The target is a bacterial DUF4265 domain-containing protein, or possibly one domain of it: MEYVKIRFPLEAHEEGFPPIAVEMLNAQLVNEGVAKIDNTPFFVESIAIGDIVLCKPAGSEGVYDFERVVEHGNSKSVSIIFIDESCKEDLYQYFKVHNCYCEYGEFGAFNMLAVSIPASVEYPKISKHLEKLEAVTKISFAELCL

The starting design is a 90-residue helical minibinder: MSREERFMFFVVHAYLIMIAKLLGMSLSEVIEELFRRAGIEIRERATLQELMQKVREILMGEEEEREEFLRLLEELMREARERYEEEQRR

Modelled complex:
């Protein structure tokens, strides 16, 4: 089982957001130039855990450049920015209780939560919860991959 | 709300946060400055929630008002970066 990192360029970075120019995602090589995505993005659109992608060597051992998606898996990707940091722990636990994988990230001024939502989870229930938090200005969120 | 509209709000919120950080201002102060530049009337002592609700209304409203607000947002971001970079050279 070979784990690699896939580089995803974030072209909008030059305009001010996202705050990084490249997002690195963990993946498992399944064949030469073919990888299965193994973690959830904070910024990359249209990518989720379980997606099969084409990639090419980037010049460093274990590092590849993303080319395109071959096949989407069954997971969704949601990215969250905290406006009111007091809800960070409660929201993290909310996702854990609902069988979602999530990761905290700090990117300059941003405190974020990246969430992978498996197909077995009822996404409309999740999105309704997030909308309530957004309505009271505790978070903002993006549906990166549905 | 559509996925594209939600993504637009997400990016706008991120810009407001970045501008606030770069200028050493609160989110409320950043939004109030944008409204001043846009000629948008502001209640005295508006809460952050009230200010953000007005931002959402602008982004969901008429195309011309939305595009002018977005133009001002990008302009303020550029100004904020320039001021921050000047301070770092001191």

The site is a largely hydrophobic face formed by the target's strands around I81 and F141, with F17 and F110 alongside and the acidic E131, E134 and E143 at its edge. Helix 1 of the binder lies across this face, helix 3 meets target residues E134 to T137, and helix 4 approaches the loop around G16. All structures and outcomes here are computed rather than measured, with changes in binding reflecting how a structure prediction model rates each interface. Mutations always refer to the binder, and each mutant is compared with the parent, the best design so far.

The first mutant combines K21N and R56K. K21 on helix 1 rests against the target's A109, and R56 on helix 3 hydrogen-bonds to the backbone of the target's E134. Predicted binding surpasses that of the starting design. N21 stays against A109, while K56 keeps the backbone bond and also touches and hydrogen-bonds to the target's T137. Lysine may fit this corner better than the broader arginine, although neither mutation is tested alone. Both are carried forward in the new parent.

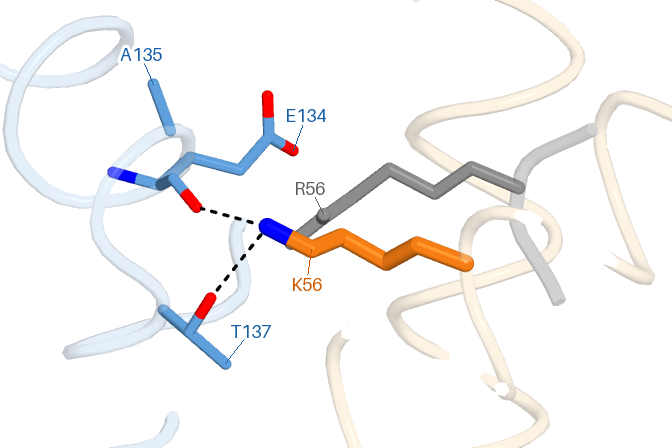
R56K beside the target's E134, A135 and T137, with the old side chain in gray, the new one in orange and target residues in blue. These views use one predicted model apiece and draw its polar contacts as dashes; the description keeps to bonds found in a majority of the models.

Next come R3K and F10L, both on helix 1. R3 forms a salt bridge with the target's E143, and F10 sits amid the target's F17, S79 to I81 and S140 to A142. For binding to the target, the predicted result is a large loss relative to the parent. K3 gives up the salt bridge but bonds to the backbone of L144, and L10 no longer reaches S79, I80 or S140. Leucine probably underfills a pocket that suits an aromatic ring, though R3K may contribute. The parent stays.

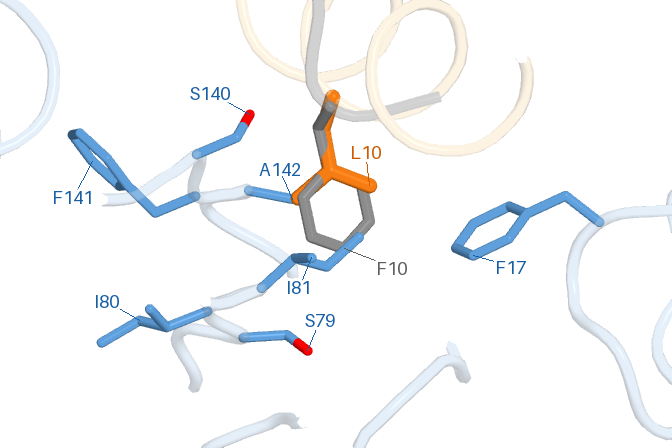
F10L among the target's F17, S79, I80, I81, S140, F141 and A142.

H13T changes a helix 1 residue that touches the target's I81 and I83 and hydrogen-bonds to S140. The mutant is predicted to be a tighter binder than the parent. T13 lets go of I81 but keeps I83 and the bond to S140, while the binder's R3 trades its salt bridge for bonds to the backbone of the target's E143 and L144. A compact side chain may let the helix settle more comfortably against the strands. H13T joins the parent.

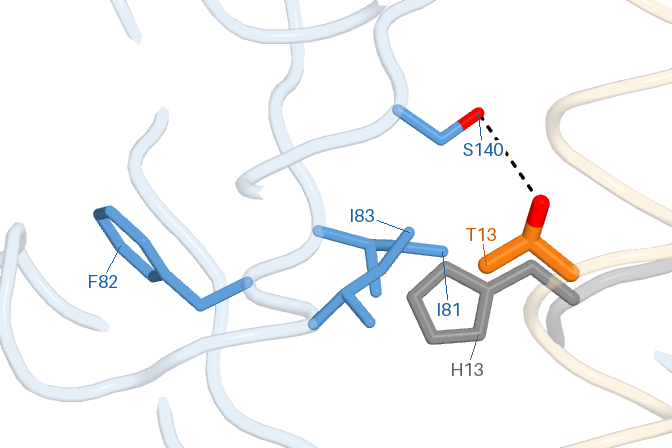
H13T with the target's I81, F82, I83 and S140.

Y15F and M18S lie further along helix 1, where Y15 leans on the target's F17 and M18 touches G16 and F110. Modelled binding resembles that of the parent. F15 keeps F17 and adds E15, while S18 retains only F110. Neither the tyrosine hydroxyl nor the length of methionine seems essential, and the pair is not carried forward.

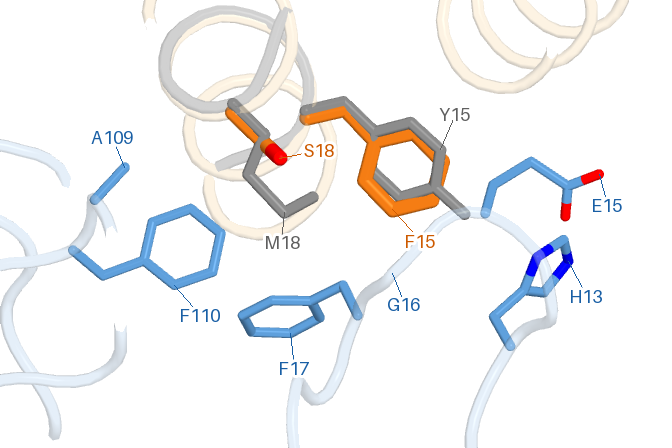
Y15F and M18S near the target's E15, G16, F17, A109 and F110.

F7Y adds a hydroxyl to a helix 1 ring that lies against the target's E45 and A142. The computed result is parity with the parent, which is retained. Y7 meets the same residues, and its hydroxyl appears to find no useful partner.

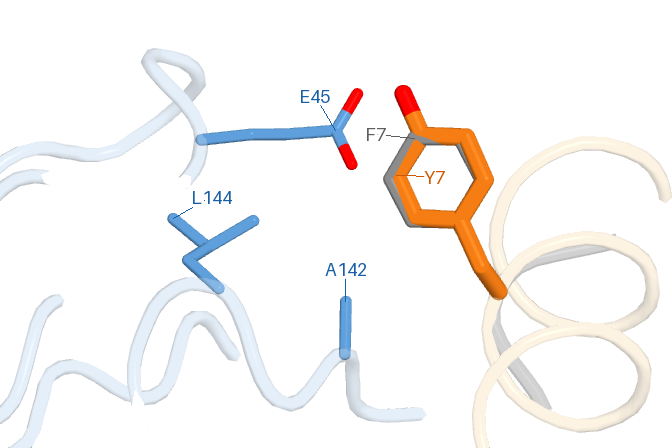
F7Y beside the target's E45, A142 and L144.

On helix 3, Q49T shortens a side chain that touches the target's V136 and hydrogen-bonds to the backbone of A135. This mutant is expected to bind about as tightly as the parent. T49 bonds to the target's T137 instead, so one polar contact may simply stand in for another. The parent keeps Q49.

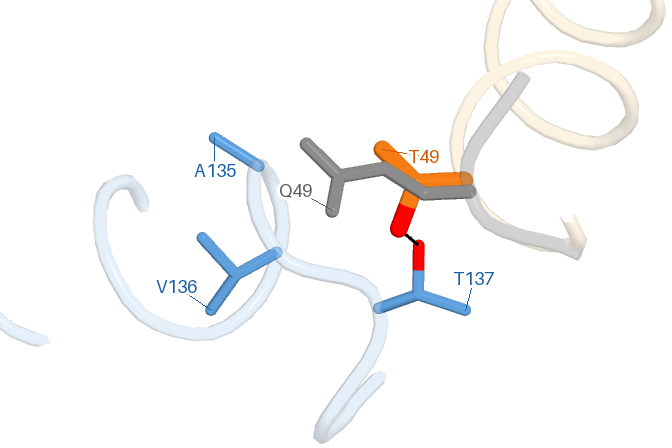
Q49T with the target's A135, V136 and T137.

Q49E puts an acid in place of the same glutamine, the partner of the target's A135 and V136. Predicted binding is on a level with the parent's, and the mutation is set aside. Glutamate normally cannot donate a hydrogen bond to a backbone carbonyl, and E49 only grazes A135 to T137. Since that costs nothing evident, this position probably contributes little.

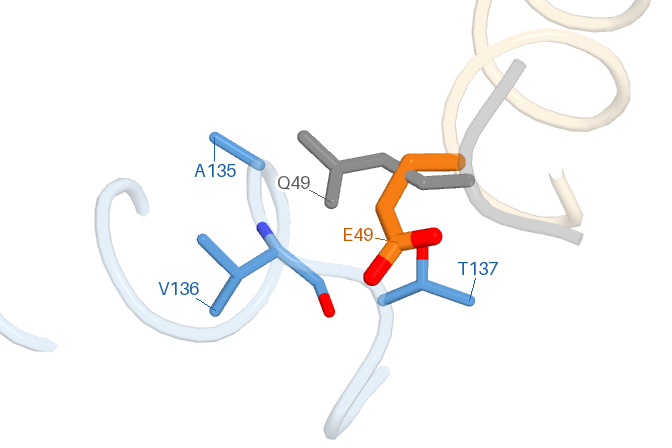
Q49E with the target's A135, V136 and T137.

F7L removes the aromatic ring that meets the target's E45 and A142. In predicted binding, the outcome is parity with the parent. L7 hardly reaches either residue, and the bond from the binder's T13 to the target's S140 disappears too. Neither the ring nor that bond appears indispensable. The parent is unchanged.

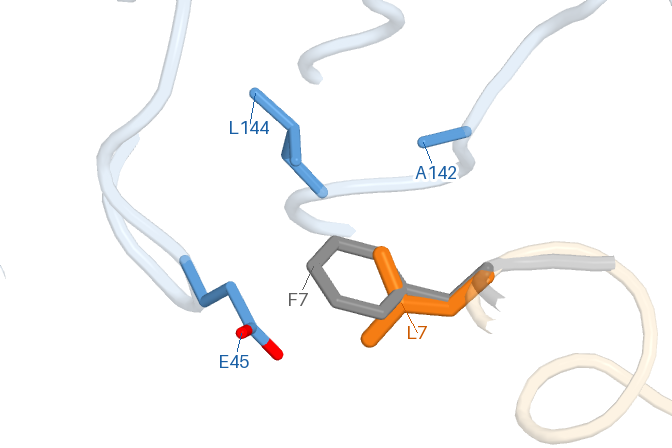
F7L beside the target's E45, A142 and L144.

R6Q and A14D both alter the charge of helix 1. R6 forms salt bridges with the target's E131 and E134 and lies along F141 and E143, while A14 is tucked against the target's F17 and F110. The mutant is predicted to be a far looser binder than the parent. Q6 bonds to the backbone of E143 but loses the salt bridges, and D14 places a carboxylate against the aromatic rings. Leaving the acidic patch without its counter-charge could be costly, as could burying an acid, and this mutant cannot separate the two. Neither mutation is kept.

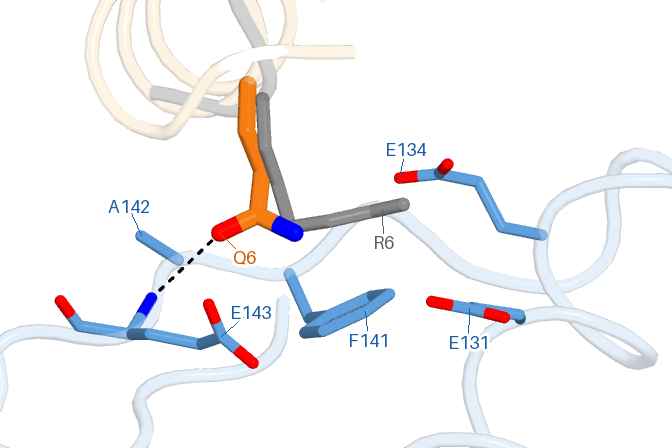
R6Q with the target's E131, E134, F141, A142 and E143.

T13Y and L48F each introduce a ring. T13 touches the target's I83 and bonds to S140, and L48 on helix 3 touches T137. Computed binding trails that of the parent by a wide margin. Y13 reaches I81 but makes no bond to S140, F48 extends to I83, and the binder's K56 loses a salt bridge with the target's E134. With both rings converging on I83, crowding is a plausible cause. That would fit threonine's advantage over histidine at position 13, but L48F could equally be responsible. The parent stands.

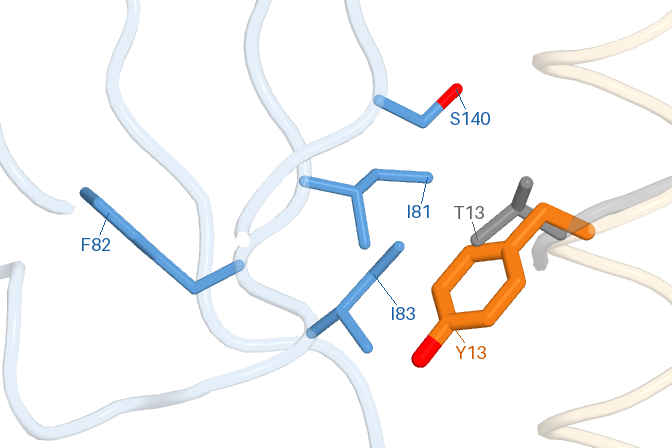
T13Y with the target's I81, F82, I83 and S140.

Y15F now appears alone, removing the hydroxyl from the ring that leans on the target's F17. The prediction for binding is parity with the parent, so Y15 stays. F15 again touches E15 and F17. This suggests that the hydroxyl is dispensable, and that Y15F was not masking a cost of M18S earlier.

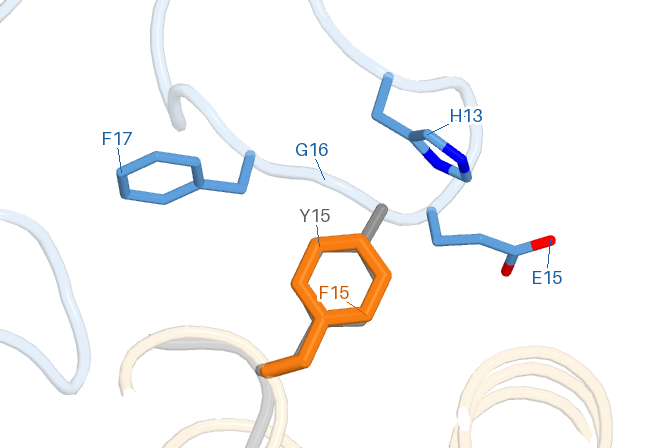
Y15F near the target's H13, E15, G16 and F17.

V11Y and M77Y enlarge V11, which touches the target's F17 from helix 1, and M77, which touches E15 from helix 4. The resulting binder is modelled to hold the target about as tightly as the parent. Y11 still meets F17, and Y77 shifts to G16. There seems to be room for the extra bulk but no reward for it, and neither mutation is adopted.

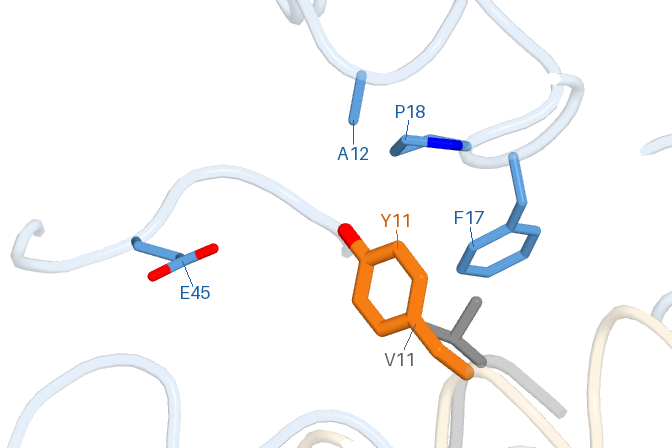
V11Y beside the target's A12, F17, P18 and E45.

L27K falls on helix 2, where the leucine only brushes the target's I83. Predicted binding is similar to that of the parent, which stays. K27 makes fuller contact with I83, perhaps through its aliphatic stem, but the position is probably too peripheral to matter.

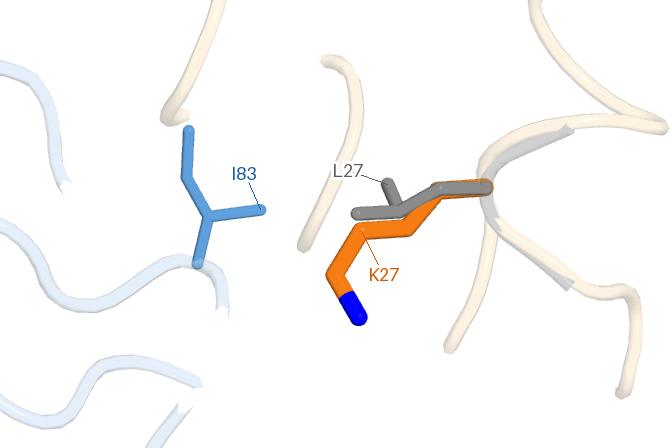
L27K next to the target's I83.

Y15L and M77I replace binder residues that rest on the target's F17 and E15, respectively. Binding is computed to be at parity with the parent. L15 keeps only a glancing contact with E15 and F17, while I77 stays against E15. Position 15 apparently does not need a ring at all. The pair is left behind.

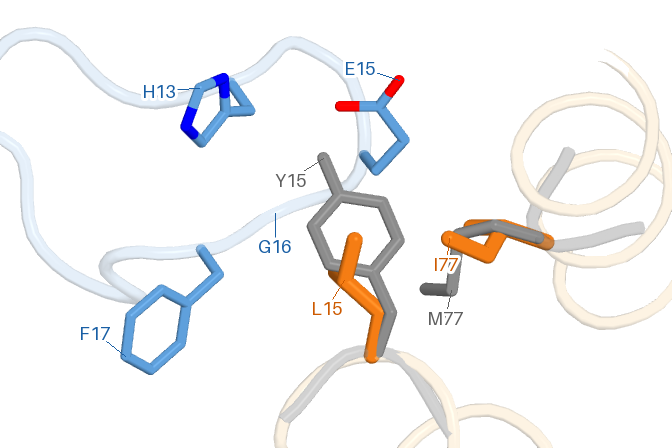
Y15L and M77I near the target's H13, E15, G16 and F17.

F9L and R81A trim F9, which lies against the target's E134 and S140 from helix 1, and R81, which skims E14 and E15 from helix 4. The mutant is expected to be about as tight a binder as the parent. L9 largely withdraws from its partners, and A81 has no lasting contact with the target. Both positions look secondary, and the parent is retained.

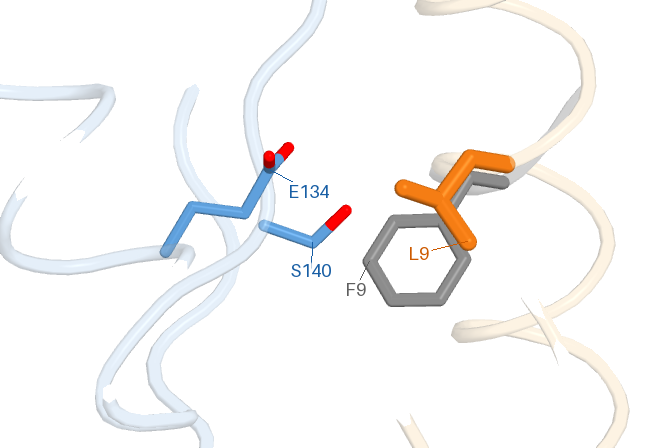
F9L with the target's E134 and S140.

F7Q is paired with I31V. F7 is the ring against the target's E45 and A142, and I31 on helix 2 makes no consistent contact with the target. Modelled binding is close to the parent's. Q7 hydrogen-bonds to E45, and V31 remains out of the interface. Position 7 accepts aromatic, aliphatic and polar side chains, as one might expect of a partly exposed edge. Neither mutation is carried forward.

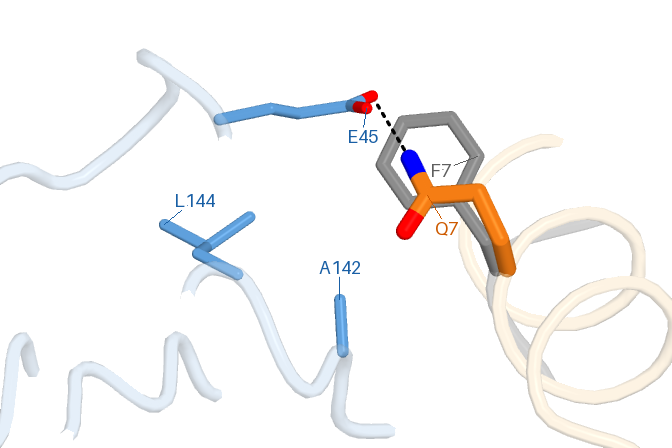
F7Q beside the target's E45, A142 and L144.

M52V and R78H change M52 on helix 3, which touches the target's T137, and R78 on helix 4, which forms a salt bridge with E15. The predicted result is parity with the parent, which again stays. V52 still reaches T137, whereas H78 loses its hold on the target. The salt bridge probably adds little, as is common for ion pairs exposed to solvent.

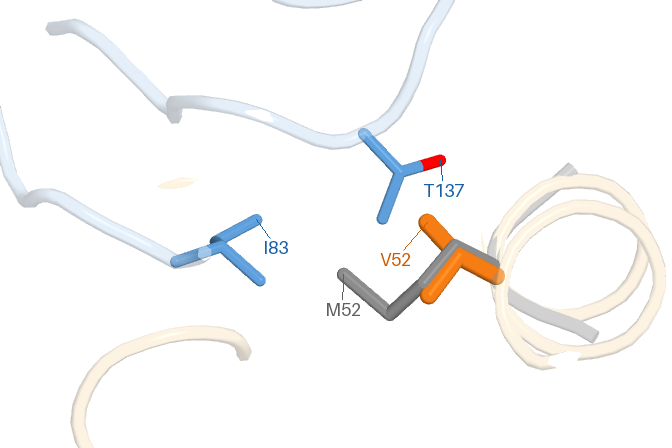
M52V with the target's I83 and T137.

The best design overall carries H13T, K21N and R56K, and it is predicted to bind better than the starting design, with a confidently modelled interface: MSREERFMFFVVTAYLIMIANLLGMSLSEVIEELFRRAGIEIRERATLQELMQKVKEILMGEEEEREEFLRLLEELMREARERYEEEQRR

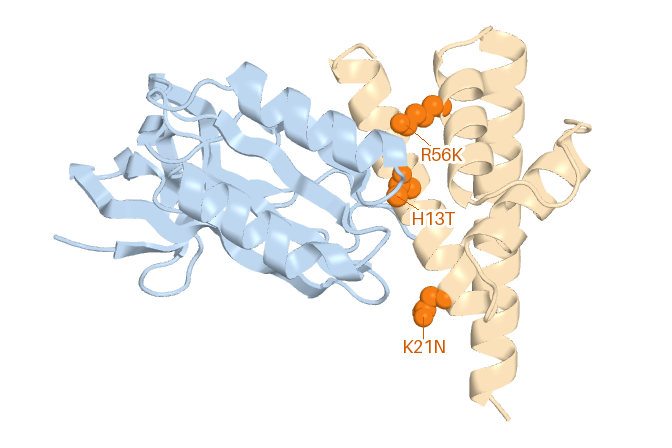
The final complex, with the target in pale blue, the binder in pale orange and the side chains that differ from the start as orange spheres.

For this target, the predictions favor an interface carried by binder helix 1. They point to phenylalanine at position 10 to fill the pocket by the target's I81 and F141, alanine at 14 against F17 and F110, and arginines at 6 and 3 facing the acidic edge and the backbone of E143 and L144. These preferences are inferred from double mutants, so their individual weights are uncertain. The clearest single lesson is threonine over histidine at 13, beside the target's I83 and S140. Lysine at 56, near the target's E134 and T137, is favored together with asparagine at 21.

Binder positions 7, 9, 11, 15, 18, 27, 49 and 52, and those on helix 4, tolerate the substitutions tried without a predicted gain. The changes to avoid are the combinations with large predicted losses: shrinking F10 while replacing R3, neutralizing R6 while putting an acid at 14, and placing bulky rings at both 13 and 48.